User: What surface does this 72-residue minibinder cover on its target, a DUF4365 domain-containing protein from Streptomyces?

Target: MSLNQDNRQGFYGEAFFQATVAAAGFTAQKQAEADLYLTDFDVGHPGPLGRLRYPKIGVQVKSSRNARLTQNDVRYKLKSKYYNELARPAHEWASPTFLVVVLVPKDPDDWMEVSADQLVLKDAAYWTCLHGQRQRQDLHPDTKVTLSVPRANLLTAEALRDMFDLADELRFQGQGVPVQ

Starting binder: SPRAYLFSLGDLIVPVRVRKDQKPIVVTYADGRTLEISVKGDVATVRSGKDEKTYRLQEGSKPSEVKEKLAN

Folding the sequences together gives this model.
């Protein structure tokens, strides 16, 4: 028996993300107890980047065959309890944590195309950071909130560098002592 | 070249990858408020309702607020 379709989609989305991370020259380690830590991956840079040596960021990877694309954004629904944790100020986290939404075709047979010349993984992924957004403590924890992930934030190799640059700013936001 | 910047207006905050002369980008928050971001040259305009700020985009992830706000 093969994996069920929801599990296949989750594994596919994570593989999609890992390919991008590798192509960008970063490392990704799957969190062994992701259900306990609300991050799927620790993504690392081998060597100095920004103000830190060997920096790491957290990434939560979600996939959807039903996410709605608009002209400006990807609309994705997330339980308020998870949204509230990701929206906490970055200084309350050990590492800044980002959200990645991988859009997949509805039919698994369309997820990839393979030829002698290339492998195409469909469709695309988008990234954002929720740190510092207003929490929705007024909602029941299982109530879903609709998030807007900017379409401008396409997950590319360059996007990984952008995330680390932003993480560096988030880590040192509010520091009173110049680091330069 | 295009870069991601951390834009804010009041308690609204979002990272956005922008290009020179970027058409407006609209982000909707969980509470229904919106943030509109546009770029002309090296100046970004961030708007929410009647509130507005302008930023001069510089190297690094954090934009500088424009000292010389464009007129009314």
């Amino acid at each position: 028996m093969s994996l069920n379709q929801d599990n296949r989609q989750g594994f596919y989305g994570e593989a999609f993300f890992q390919a991008t991370v590798a192509a960008a020259g970063f490392t990704a380690q799957k969190q062994a107890e992701a259900d306990l830590y609300l991050t799927d991956f620790d993504v690392g840079h081998p060597g100095p980047l920004g103000r830190l040596r060997y920096p790491k960021i957290g990434v939560q990877v979600k996939s959807s065959r039903n996410a709605r694309l608009t002209q400006n954004d990807v609309r994705y629904k997330l339980k308020s309890k998870y949204y509230n944790e990701l929206a906490r100020p970055a200084h309350e986290w050990a590492s800044p944590t980002f959200l990645v939404v991988v859009l997949v075709p509805k039919d698994p047979d369309d997820w990839m195309e393979v030829s002698a010349d290339q492998l195409v993984l469909k469709d695309a992924a988008y990234w954002t950071c929720l740190h510092g957004q207003r929490q929705r403590q007024d909602l029941h924890p299982d109530t879903k909130v609709t998030l807007s992930v900017p379409r401008a934030n396409l997950l590319t190799a360059e996007a990984l560098r952008d995330m680390f640059d932003l993480a560096d700013e988030l880590r040192f936001q509010g520091q009173g002592v110049p680091v330069q | 070249s295009p870069r991601a910047y951390l834009f804010s207006l009041g308690d609204l905050i979002v990272p956005v990858r922008v290009r020179k002369d970027q058409k407006p980008i609209v982000v909707t928050y969980a509470d229904g408020r919106t943030l509109e971001i546009s770029v002309k040259g090296d100046v970004a305009t961030v708007r929410s309702g009647k509130d507005e700020k302008t930023y001069r985009l510089q190297e690094g992830s954090k934009p500088s607020e424009v000292k010389e706000k464009l007129a009314n």

Reply: It covers a helical patch around Asp162 and Leu166, strands bearing Trp127 and Pro150, and loops including Gln133, Arg134 and Asn153. All structures and effects on binding described here are computed rather than measured. Each mutant is compared with the parent sequence, meaning the best design up to that point.

User: The binder's Arg3 forms a salt bridge with target Asp165. What does Arg3Thr do?

Reply: It gives a predicted loss and is dropped. Threonine makes no lasting contact, and a new hydrogen bond from binder Arg19 to the backbone of target Ala152 apparently cannot replace the charge pair.

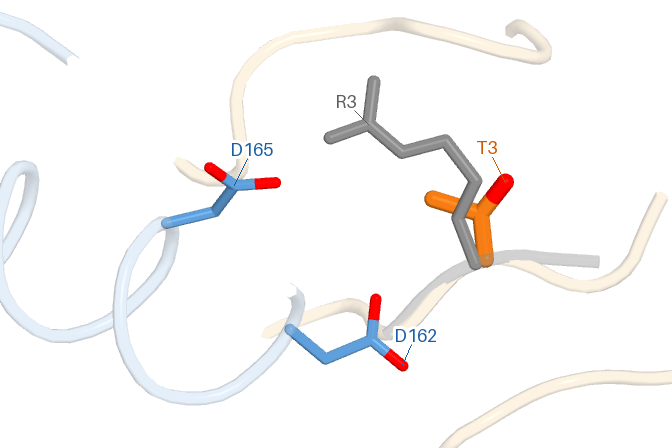
Arg3Thr near target Asp162 and Asp165, with the old side chain gray, the new one orange and target residues blue. Each close-up shows one of several predicted models, with close polar atoms joined by dashes; the text follows the consensus of the predictions, so the two can differ.

User: What about Pro15Met/Arg17Lys/Ser61Gly? Against the target, Pro15 covers Trp127, Thr128 and Cys129, Arg17 pairs with Asp162, and Ser61 touches Asp165 and Leu166.

Reply: This mutant is favored by the calculation and becomes the parent sequence. Met15 reaches target Phe98, Trp127, Cys129, Leu166 and Leu170, Lys17 pairs with Glu158 and Asp162, and Gly61 loses contact. Positions 15 and 17 keep their backbone hydrogen bonds to target Asn153. Fuller hydrophobic burial may help, though no single change can be credited.

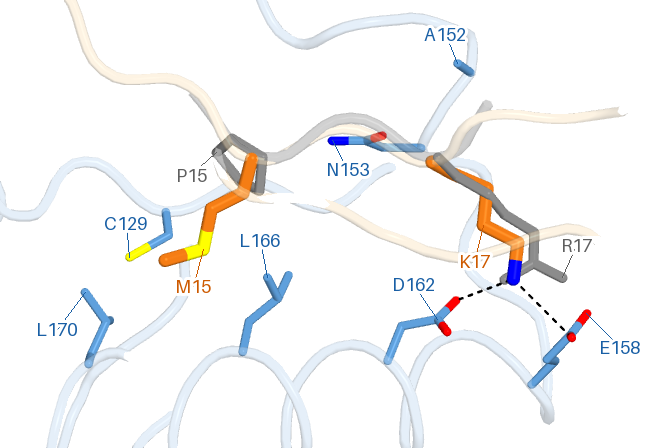
Pro15Met/Arg17Lys with target Cys129, Asn153, Glu158, Asp162, Leu166 and Leu170.

User: How does Pro24Tyr/Val26His/Lys62Asn fare? Pro24 grazes target Asn72, Val26 rests against it, and Lys62 pairs with target Glu169 near Arg51.

Reply: It is a much poorer predicted binder, with no reliable placement on the target. Losing the salt bridge or crowding Asn72 could contribute.

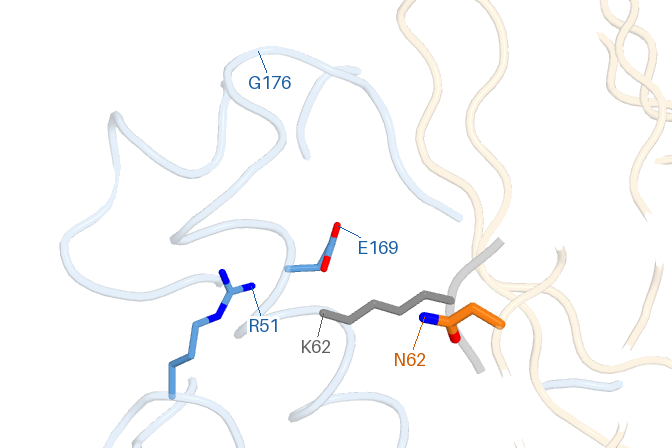
Lys62Asn with target Arg51, Glu169 and Gly176.

User: And Ile25Leu/Val27Ser/Thr28Leu, in the binder's third strand? Ile25 meets target Ala152, Val27 meets Pro150, and Thr28 makes a backbone hydrogen bond to Ser148.

Reply: The predicted loss is large, and the binding arrangement is uncertain. Serine may remove hydrophobic cover from Pro150, and replacing three beta-branched residues, which suit strands, may unsettle this one.

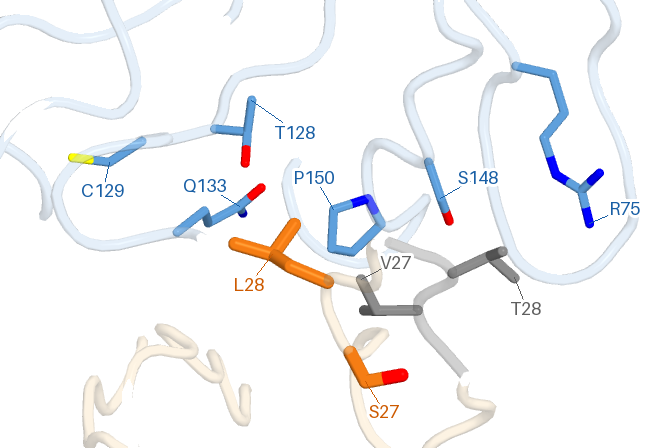
Val27Ser/Thr28Leu laid onto the parent's pose, near target Arg75, Ser148 and Pro150.

User: Ala4, in the binder's first strand, sits against target Trp127, Asp162 and Leu166. What happens with Ala4Glu?

Reply: The calculation strongly disfavors it and yields no trustworthy complex. Glutamate probably crowds this spot while bringing negative charge beside Asp162.

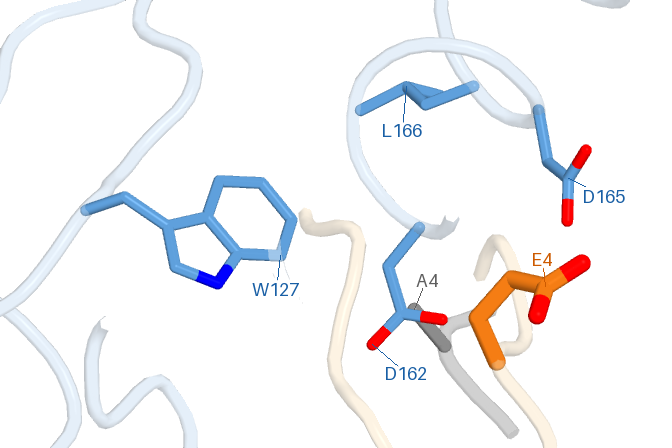
Ala4Glu with target Trp127, Asp162, Asp165 and Leu166.

User: On the same strand, Leu6 only brushes target Leu166, Leu170 and Gln173. What does Leu6Ile do?

Reply: It brings a predicted gain and joins the parent sequence. Ile6 settles against Leu166 and Leu170, suggesting that its branching fits the helix's hydrophobic face better at the same size.

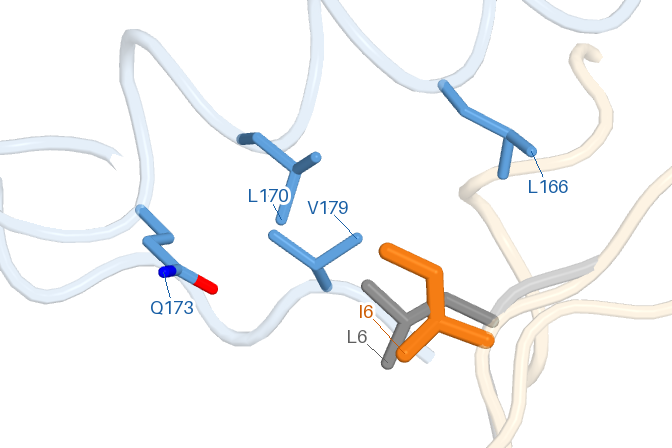
Leu6Ile with target Leu166, Leu170, Gln173 and Val179.

User: What about Gly41Asp, at a binder loop position with no persistent target contact?

Reply: Predicted binding is essentially unchanged, so the parent sequence stays. Aspartate also makes no contact, which probably explains the indifference.

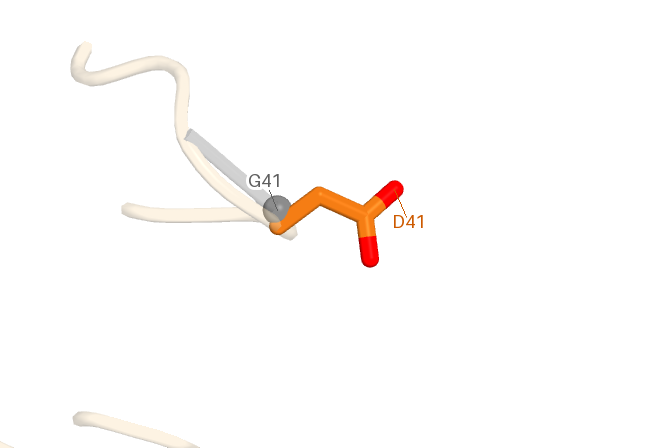
Gly41Asp, with no target residue near enough to draw.

User: And Pro2Asp/Gly41Asp/Gly61Ser? None of these loop residues steadily touches the target.

Reply: The prediction is about level, and the changes are not kept. None of the replacements engages the target either.

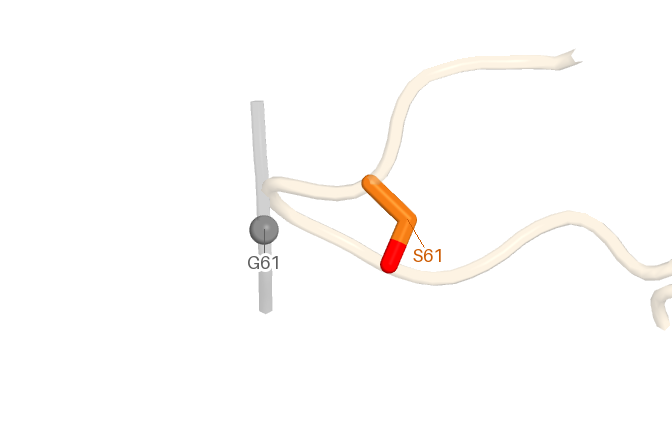
Gly61Ser, with the old binder laid onto the new pose and no target residue near enough to draw.

User: What of Pro2Asp/Val46Ala/Gly61Ser? Val46, in the binder's fifth strand, likewise lacks a lasting contact.

Reply: This is a better predicted binder and becomes the parent sequence. Ser61 now lies against target Leu166 and Glu169, and binder Asp31 regains a salt bridge to target Arg134 that disappears with Leu6Ile. Asp2 and Ala46 stay off the interface. Comparison with the previous mutant suggests an indirect effect of Val46Ala, but it is not tested alone, and the contacts do not show how it would act.

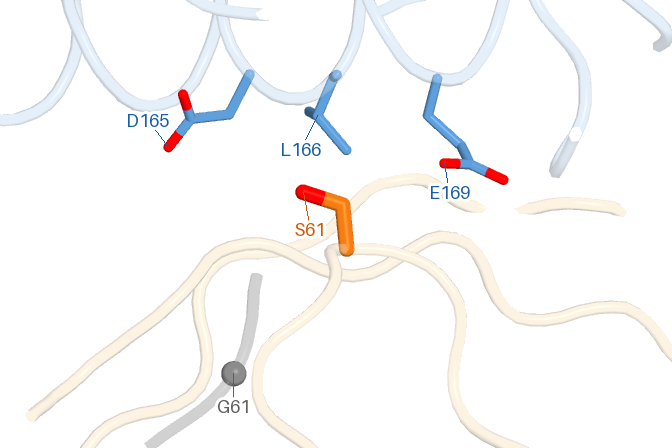
Gly61Ser near target Asp165, Leu166 and Glu169, with the old binder laid onto the new pose.

User: Binder Tyr29 leans on target Gln133. How does Tyr29Leu fare?

Reply: A large predicted loss follows. Leucine hardly reaches Gln133, and the binder sits differently, so the flat aromatic ring may help set its position against this loop.

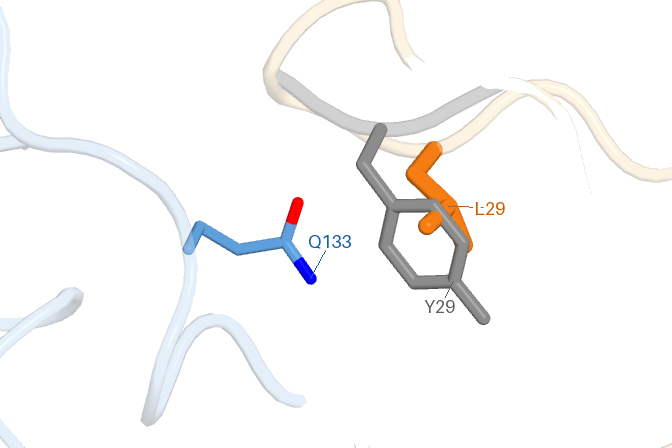
Tyr29Leu beside target Gln133, with the old binder laid onto the new pose.

User: What about Ile6Arg/Val16Phe/Lys62His? On the target, Ile6 contacts Leu166, Glu169 and Leu170, Val16 contacts Pro150, and Lys62 contacts Glu169.

Reply: It is heavily disfavored by the calculation. Arg6 and His62 only skim the helix, while Phe16 stays on Pro150. Binder Asp11 and Ile13 gain contacts with target Arg134 and Gln133, but binder Ile25 and Val26 lose theirs. Charge beside the leucines or bulk at position 16 could be responsible.

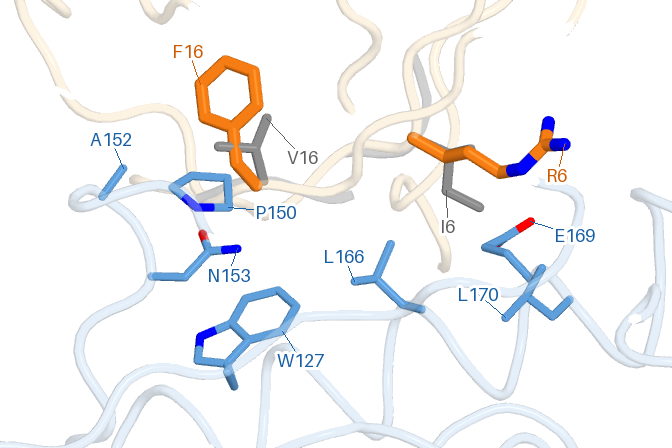
Ile6Arg/Val16Phe with target Trp127, Pro150, Leu166, Glu169 and Leu170.

User: And Tyr5Leu/Ile13Leu/Arg19Tyr? Tyr5 grazes target Leu166, Ile13 lies on Gly132 and Gln133, and Arg19 hydrogen-bonds to the backbone of Ala152.

Reply: This is a far poorer predicted binder, without a dependable placement. Altered fit at the loop or loss of arginine's hydrogen bond may matter, but the effects cannot be separated.

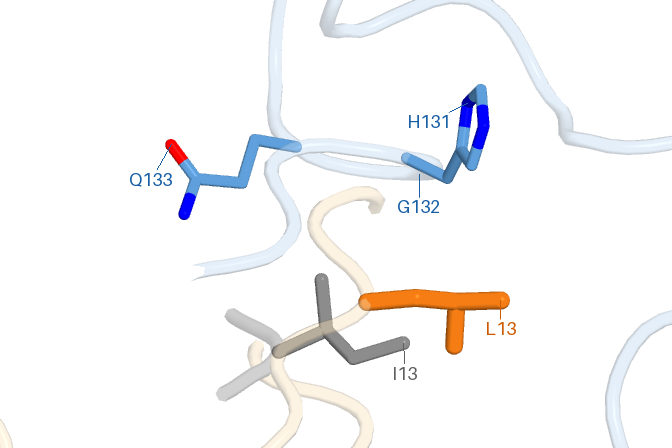
Ile13Leu laid onto the parent's pose, beside target His131, Gly132 and Gln133.

User: How about Ala4Val/Ile25Gln/Asp31Gln? Ala4 nestles among target Trp127, Asp162 and Leu166, Ile25 touches Ala152, and Asp31 pairs with Arg134.

Reply: The result is a large predicted loss, with the complex left uncertain. Crowding at position 4, polarity at 25 and lost charge at 31 are all plausible causes.

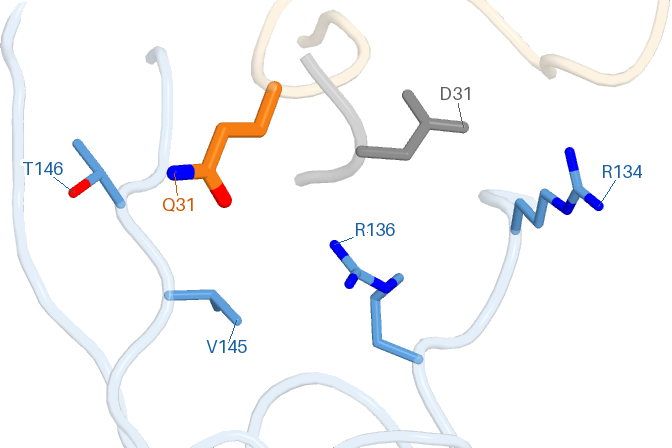
Asp31Gln laid onto the parent's pose, near target Arg134, Arg136, Val145 and Thr146.

User: Binder Arg33 sits near another positive charge, target Arg134. What does Arg33Tyr do?

Reply: It is strongly disfavored by the calculation. Tyrosine rests against Arg134 and removes the like-charge pairing, so the contacts do not explain the loss.

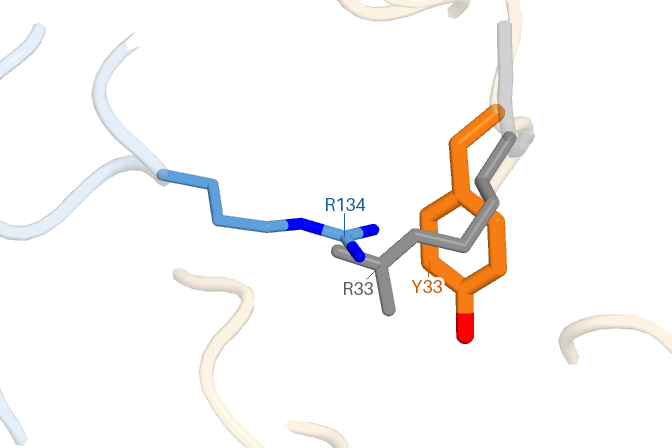
Arg33Tyr beside target Arg134.

User: What about Met15Val/Val26Ser/Ser61Ile? Met15 touches target Cys129, Leu166 and Leu170, Val26 meets Asn72, and Ser61 meets Leu166 and Glu169.

Reply: It is a much poorer predicted binder. Val15 keeps the backbone bond and touches target Trp127, Cys129 and Leu166, but misses Leu170. Ser26 stays on Asn72, and Ile61 disengages. Binder Ile13 gains a backbone bond to target Gln133, but Ile6 loses target Glu169 and Leu170, and Asp31 loses its salt bridge. Thinner coverage of the helix is a likely contributor.

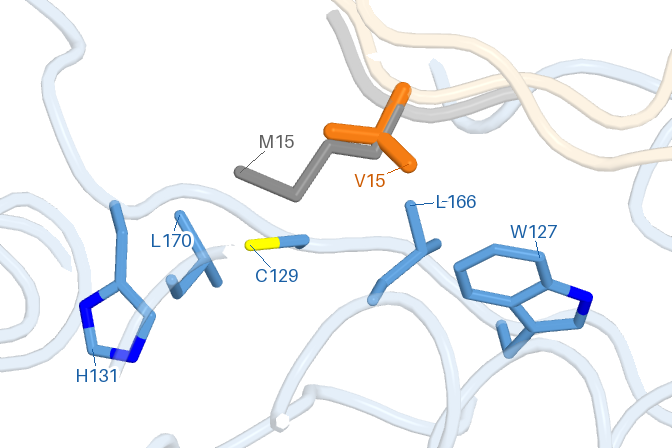
Met15Val with target Trp127, Cys129, His131, Leu166 and Leu170.

User: Which design is best overall, and what does this target want?

Reply: The best carries Pro2Asp/Leu6Ile/Pro15Met/Arg17Lys/Val46Ala, with Ser61 restored. It is a far better predicted binder than the start, and its interface is modelled with confidence.

Final binder: SDRAYIFSLGDLIVMVKVRKDQKPIVVTYADGRTLEISVKGDVATARSGKDEKTYRLQEGSKPSEVKEKLAN

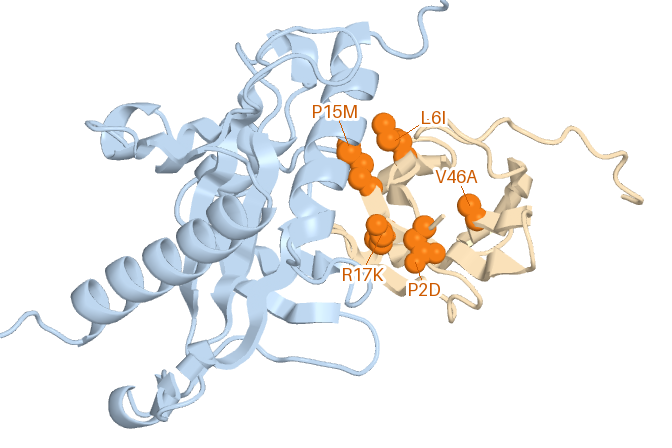
The final complex, with the target pale blue, the binder pale orange and side chains that differ from the start as orange spheres.

The predictions favor hydrophobic cover for target Leu166 and Leu170, supplied by binder Ile6 and the long Met15, with a small alanine at position 4 beside target Trp127. Binder Ile13 and the aromatic Tyr29 hold the target's Gln133 loop, while beta-branched residues at binder positions 16, 25, 26 and 27 cover target Pro150, Ala152 and Asn72. Backbone hydrogen bonds tie the binder to target Asn153, Ser148 and Arg136.

Around these contacts, the favored design keeps Arg3 and Arg33 and pairs Lys17 with target Asp162 and Asp31 with target Arg134. Single changes argue against threonine at binder position 3, glutamate at 4, leucine at 29 and tyrosine at 33. Combined changes suggest, less certainly, avoiding charge at 6, a short side chain at 15 and polar residues at 25 through 27.